Designing a Minibinder Against a Bacterial DnaJ Domain Protein

The target was a bacterial heat shock protein of the DnaJ domain family, and the site was a helical surface with hydrophobic patches set among charged side chains. All structures and effects on binding described here came from computation, not experiment.

Target sequence: MHSFEKIMKAKSLLGLREKASLKEIKNKYKNLMKKWHPDKHKDNYEQATQMSMQINEAYKIILDYCNSYEYPLDEESIKKSTYTPEEWWHNKFGHNQHNI

Starting binder, 74 residues: GYYYYDEDDDDEDDDEEDERMFRSMIQFYEDMIERDGRNNPELRRLFERNRNSLKRFFRRYKRRRRARRLRRHQ

Backbone model:
């Protein structure tokens, strides 16, 4: 696993907020690579190459973090992630089952 | 009843996008190996390590994505 420091640097490099969807992470990566691709920086080719490599590594680090995150799979956590407020009300105070 | 699954088209489109992104990331390193790695063995080694690490990462990523899709199906 990557260290806290590496993950925080990767988050900062990609410009990620405190919460980000996988689609948002992918879009940030694509936009940064378009911006820093060495072919667009003839006068700063070496710097652009280094930045592109850092962007690739940061993306990999963040995806690795996301993939290694242990989702809580206990019943209550799954209900929190899936139930609407109405479903939570019925589950706690009614006699309805989750899928019915 | 028995479930005969037709594949979800939206999930397949996301998988194809991931494959394109993976190929693009790999191609970036392969281009750098050919262009900058010829004259700098240290850079070549660095690019090769990153490419190989990325290939391994994407195999793991695809397996985890399949597992998430199965959970969503419930």

The starting binder used its second and third helices. Its Met21, Met25, Phe28, Tyr29, Leu46, Phe47 and Phe57 supplied packing, while salt bridges reached the target's Lys26, Lys30, Asp39 and Asp64. Each mutant was made from the best design so far, the current lead, and compared with it. All substitutions were in the binder.

1. F28G+D36E. The binder's Phe28 had packed against target Pro38 and Ser52, and its Asp36 had grazed target Tyr45. With the current lead as the baseline, the pair lowered predicted affinity and was dropped. The mutant could not be placed reliably on the target. Removing a whole ring and putting flexible glycine in a helix was the likelier cause, though neither substitution was tested alone.

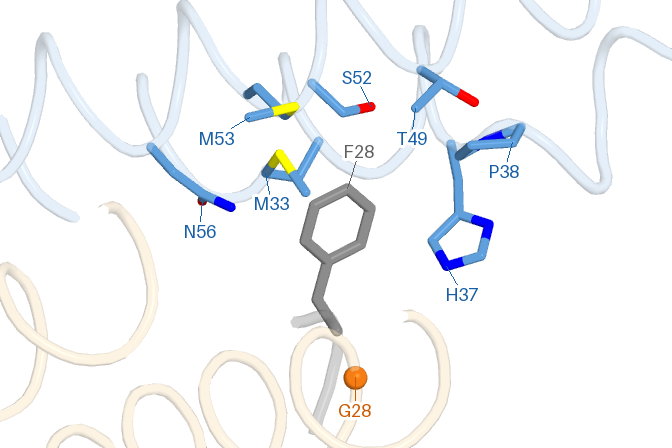
F28G laid onto the earlier pose near target Pro38 and Ser52, with the old side chain gray, the new one orange and target residues blue. The close-ups each come from a single predicted structure, whose polar contacts are dashed; the discussion ignores those that don't recur across predictions.

2. D6S+N50E. The binder's Asp6, in a loop, had no lasting target contact, and Asn50, on helix 3, had brushed target Met53. Following these substitutions, the modelled complex was more stable, and the mutant became the current lead. Ser6 stayed unengaged, while Glu50 lay near target Glu57. Like charges normally repel, so the contacts did not explain the gain.

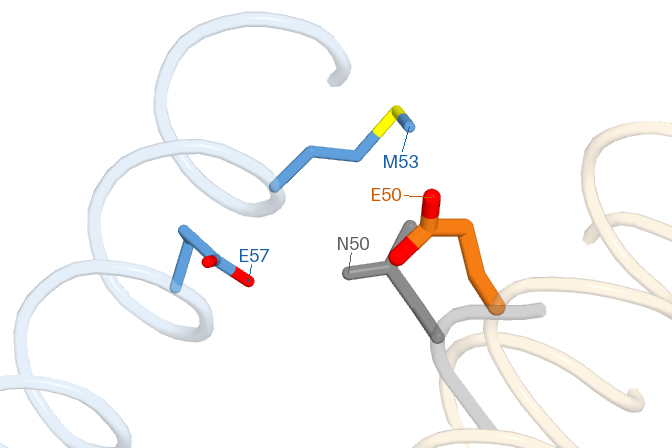
N50E with target Met53 and Glu57.

3. F28Q+Y29I. The binder's Phe28 had rested on target Pro38, Ser52 and Met53, and its Tyr29 also on Met53. This variant, modelled with the target, was seemingly a far weaker binder and was discarded. No dependable pose emerged. Polar glutamine and the shorter, branched isoleucine probably could not cover the surface that the neighbouring rings had covered.

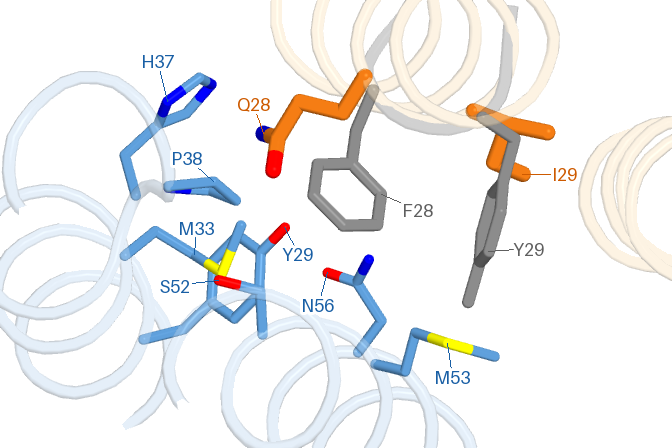
F28Q+Y29I laid onto the earlier pose, with target Pro38, Ser52, Met53 and Asn56.

4. M21L. The binder's Met21, on helix 2, had packed against target Lys26, Tyr29, Lys30 and Tyr59. Relative to the current lead, M21L raised predicted affinity and was carried forward. Leu21 gave up Tyr59 but kept the other partners. Lysine side chains have hydrocarbon stems, and compact leucine may have fitted between these and the target's Tyr29 ring with less loss of flexibility than methionine.

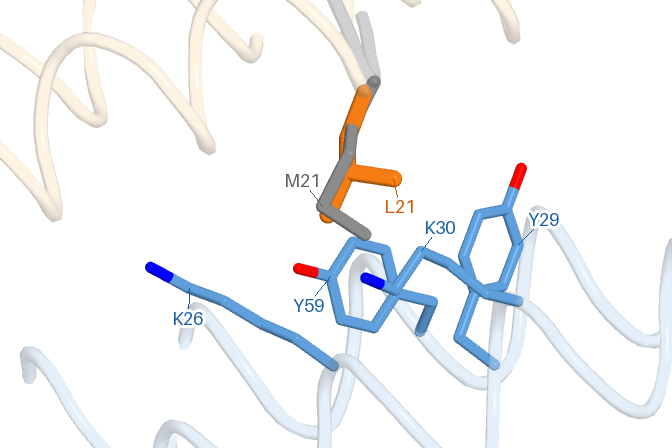
M21L among target Lys26, Tyr29, Lys30 and Tyr59.

5. Y2Q+L21F. The binder's Tyr2 had no steady partner, whereas Leu21 sat against target Lys26, Tyr29 and Lys30. After these substitutions, the complex was predicted to be much less stable, and they were not kept. The binder's placement became uncertain. A rigid phenyl ring may have been too bulky for the leucine's niche, although Y2Q could not be excluded as a cause.

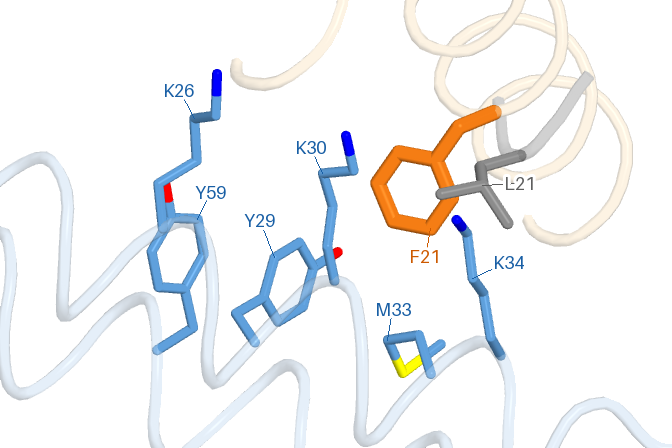
L21F with target Lys26, Tyr29, Lys30 and Tyr59.

6. F57Y+Y61F. On binder helix 3, Phe57 had packed against target Lys60, Leu63 and Asp64, and Tyr61 against target Leu63 and Asn67. The modelled variant appeared to bind far more weakly and was set aside. It had no trustworthy pose, although the changes merely moved a hydroxyl from one ring to another. Burying that group at position 57 might have been costly, or it might have been needed at 61.

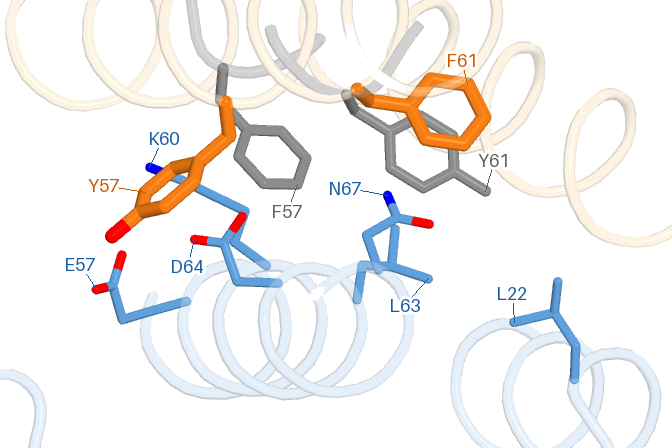
F57Y+Y61F laid onto the earlier pose, with target Lys60, Leu63, Asp64 and Asn67.

7. Y5F+L43K. Neither the binder's loop residue Tyr5 nor its helix 3 residue Leu43 had consistently touched the target. Against the current lead, the pair increased predicted affinity, and both were retained. Phe5 remained unengaged, but Lys43 formed a salt bridge with target Glu46. Turning an idle hydrophobic residue into a complementary charge plausibly accounted for the gain, though L43K was not isolated.

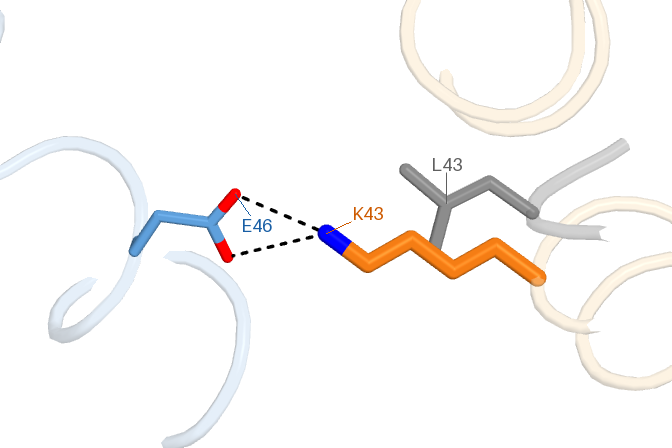
L43K with target Glu46.

8. L21R+L46I. The binder's Leu21 had lain against target Lys26, Tyr29 and Lys30, and its Leu46 against target Met53. Following these changes, the computed complex was far less stable, and the current lead stood. Arg21 packed on target Tyr29 and Tyr59 but brought positive charge close to Lys26, while Ile46 only skimmed Met53. The binder also lost its Arg35 bridge to target Asp39 and its Asp36 packing on target Tyr45. Repulsion and looser packing could both have contributed.

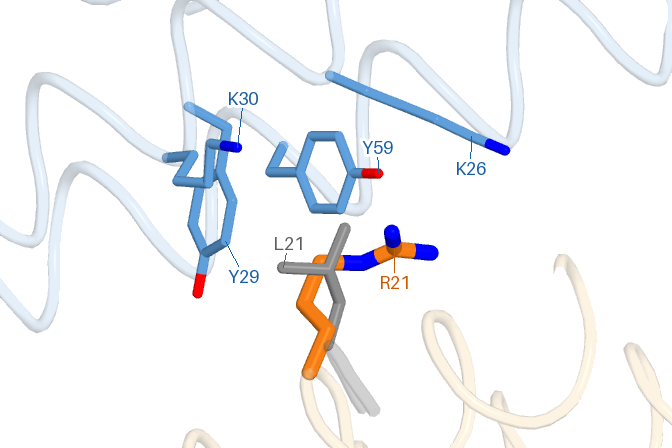
L21R with target Lys26, Tyr29, Lys30 and Tyr59.

9. G1S+L54S. The binder's Gly1 had no stable contact, and Leu54 had packed on target Lys60. In the model, this variant was seemingly a stronger binder, and it became the current lead. Ser1 found no partner, but Ser54 hydrogen-bonded to Lys60, while the binder's Ser53 lost its own bond to that lysine. Binder Phe22, Met25 and Tyr29 gained packing on target Leu63, Lys60 and Asn56, respectively; Met25 left target Tyr59, and Phe28 left target Met53. The smaller side chain at 54 may have let the helices settle differently, though the two substitutions were not separated.

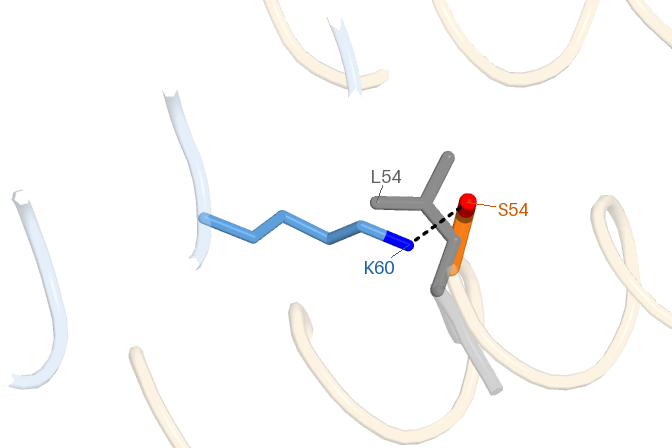
L54S with target Lys60.

10. L70A. The binder's Leu70, late in helix 3, had made no steady target contact. With the current lead as the baseline, L70A left predicted affinity about level and was not adopted. Ala70 was equally unengaged, so the larger side chain probably had contributed little.

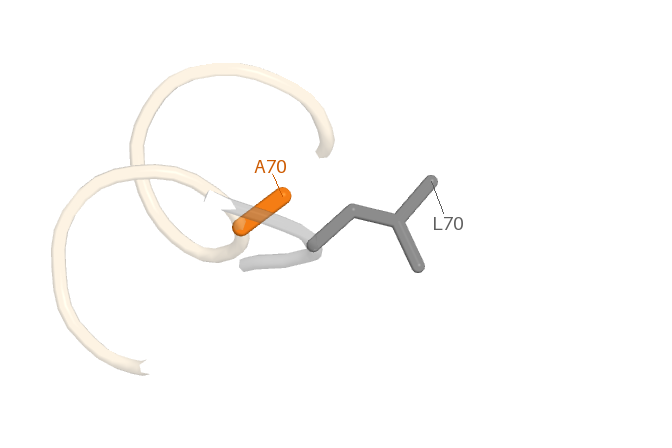
L70A, with no target residue close enough to be drawn.

11. E7D+E17L. The binder's Glu7, in helix 1, had no regular partner, while Glu17 formed a salt bridge with target Lys30. After the substitutions, the modelled complex was about equally stable, and the current lead was unchanged. Asp7 stayed unengaged, Leu17 packed on target Lys26, and binder Phe22 gained packing on target Tyr59. The new packing may have offset the lost bridge.

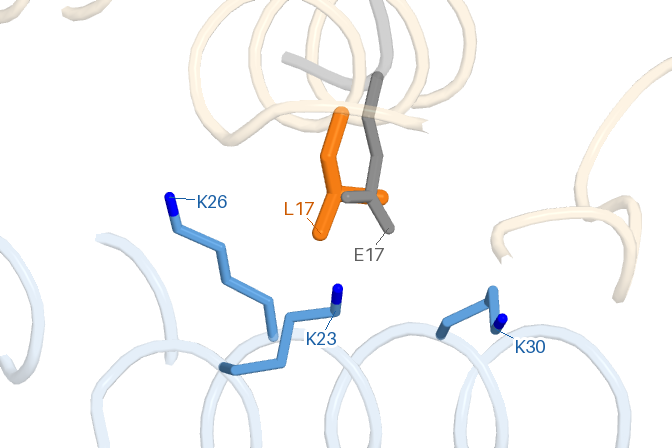
E17L with target Lys23, Lys26 and Lys30.

12. D14E. The binder's Asp14 had made only glancing contact with target Lys26. The modelled D14E variant seemed no different as a binder and was not kept. The longer Glu14 did form a salt bridge with Lys26. That lysine was already paired with binder Asp18, so another partner, probably exposed to water, may have added little.

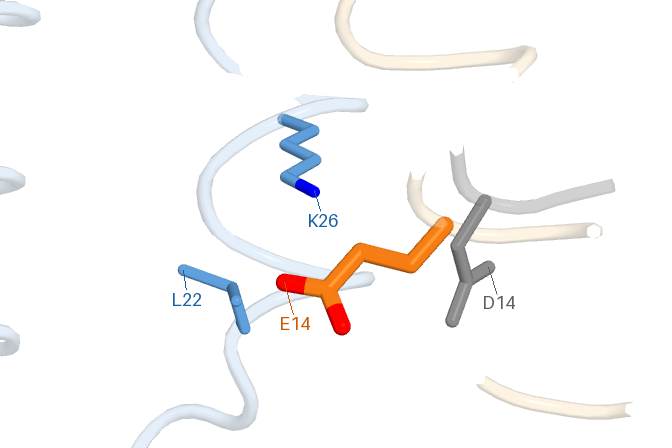
D14E with target Leu22 and Lys26.

13. Y29Q. The binder's Tyr29 had packed on target Met53 and Asn56 and hydrogen-bonded to the latter. Compared with the current lead, Y29Q reduced predicted affinity and was rejected. Gln29 kept only a faint contact with Asn56. This single substitution showed that tyrosine mattered here, presumably by combining a broad packing surface with a well-placed polar group.

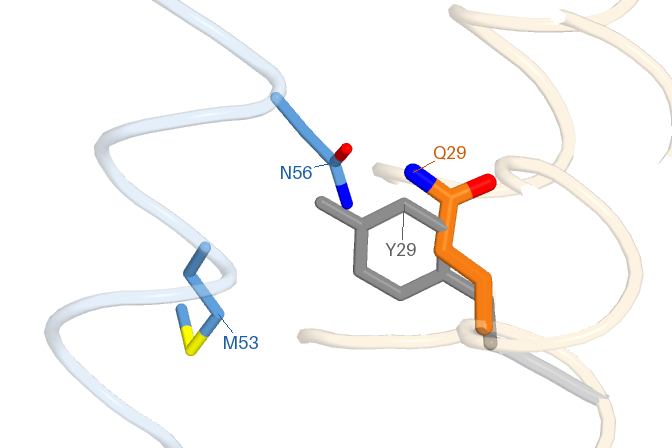
Y29Q with target Met53 and Asn56.

14. E50R+Y61G. The binder's Glu50 had sat near the like-charged target Glu57, and Tyr61 had packed on target Leu63. Following this pair, the predicted complex was much less stable, and the mutant was dropped. Arg50 packed on target Met53 without bridging to Glu57, and Gly61 had no steady contact. Binder Met32 reached target Thr49 and Ser53 regained its bond to target Lys60, but Phe22 left target Leu63 and Arg64 lost its bridge to target Asp64. Glycine may have uncovered Leu63 and loosened helix 3, though E50R might have shared the cost.

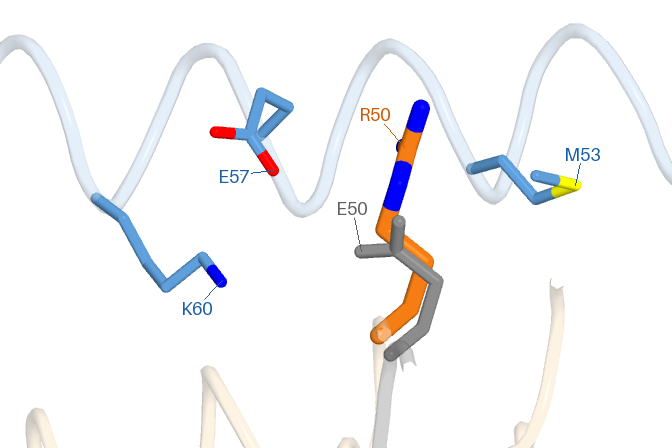
E50R with target Met53, Glu57 and Lys60.

15. F5L+D18Y. The binder's Phe5 had no lasting contact, and Asp18 had formed a salt bridge with target Lys26. Modelled with the target, the variant was seemingly a much weaker binder and was discarded. Leu5 stayed unengaged, while Tyr18 packed on target Lys26, Tyr29 and Tyr59 and hydrogen-bonded to Tyr59. The pose shifted, with binder Asp11, Asp14 and Asp15 bridging to target Lys23, Lys30 and Lys26, respectively. Binder Leu21 lost target Lys26 and Tyr29, and Phe22 lost target Leu63. The new ring probably displaced Leu21, a loss that the added bridges apparently could not repay.

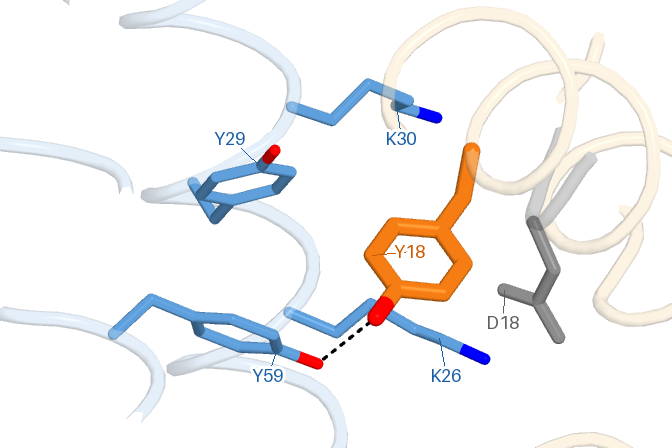
D18Y with target Lys26, Tyr29, Lys30 and Tyr59, the old binder laid onto the new pose.

16. E7D+D36L. The binder's Glu7 had been unengaged, while Asp36 packed against and hydrogen-bonded to target Tyr45. The pair kept predicted affinity near that of the current lead and was not carried forward. Asp7 had no steady partner, and Leu36 packed on target Tyr45 and Thr49. Binder Phe28 and Met32 gained packing on target Met53 and Thr49, respectively, while binder Arg65 approached the like-charged target Lys26. Extra packing may have balanced that repulsion and the lost hydrogen bond.

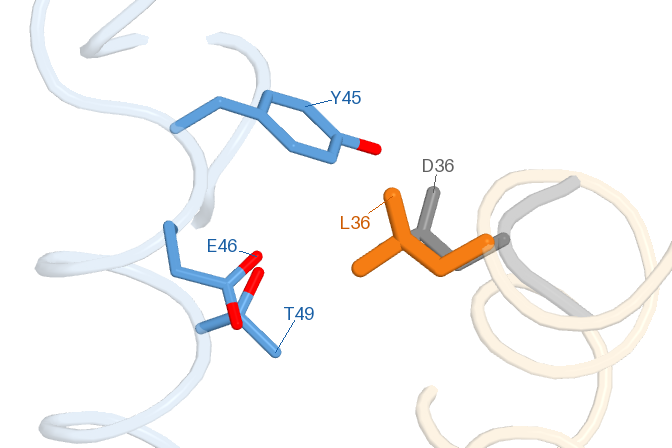
D36L with target Tyr45, Glu46 and Thr49.

17. N52D. The binder's Asn52, on helix 3, had no consistent target contact. Following N52D, the computed complex was about as stable as before, and the current lead remained. Asp52 also found no partner, which probably explained the tolerance. Binder Tyr29 lost its packing on target Met53, at no evident cost.

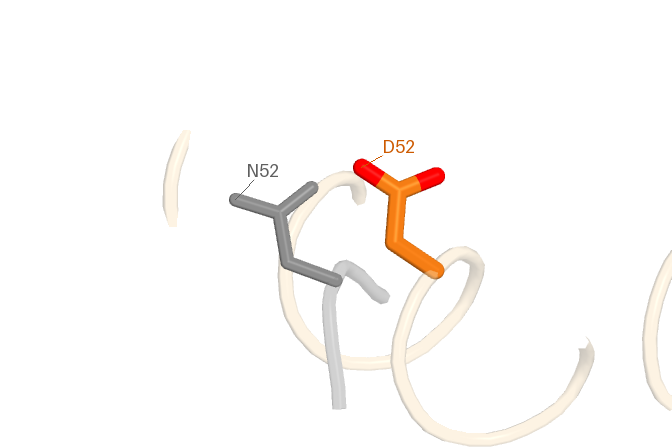
N52D, with no target residue near enough to be shown.

The best design overall was mutant 9, which carried G1S, Y5F, D6S, M21L, L43K, N50E and L54S. It had a confidently modelled interface and was predicted to bind far better than the starting design.

Final binder: SYYYFSEDDDDEDDDEEDERLFRSMIQFYEDMIERDGRNNPEKRRLFERERNSSKRFFRRYKRRRRARRLRRHQ

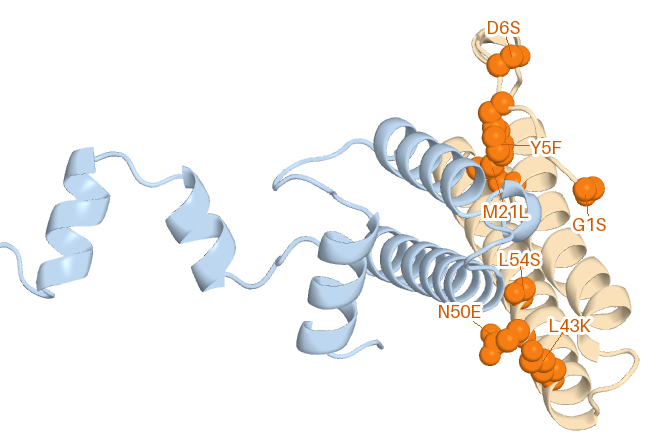
The final complex, with the target pale blue, the binder pale orange and side chains that differed from the start as orange spheres.

For this target, the predictions favored a packed core spanning binder helices 2 and 3. Leucine, the best residue tried at binder position 21, lay against target Lys26, Tyr29 and Lys30. Binder Phe28 covered target Met33, Pro38 and Ser52, and binder Tyr29 engaged target Met53 and Asn56. Binder Leu46 and Phe47 also met Met53, while Phe22, Met25, Phe57 and Tyr61 covered the surface around target Lys60 and Leu63. Of these positions, only 21 and 29 were tested singly.

Around the core, the predictions favored complementary polar groups: binder Asp18 and Ser54 facing target Lys26 and Lys60, and binder Arg35, Lys43 and Arg64 facing target Asp39, Glu46 and Asp64. Binder positions 17 and 36 accepted either an acid or leucine, and an extra bridge from position 14 brought no clear benefit. The changes to avoid, judged mostly from paired substitutions, were removing the rings at binder positions 28, 29 or 61, exchanging those at 57 and 61, putting phenylalanine or arginine at 21, and crowding that position with tyrosine at 18.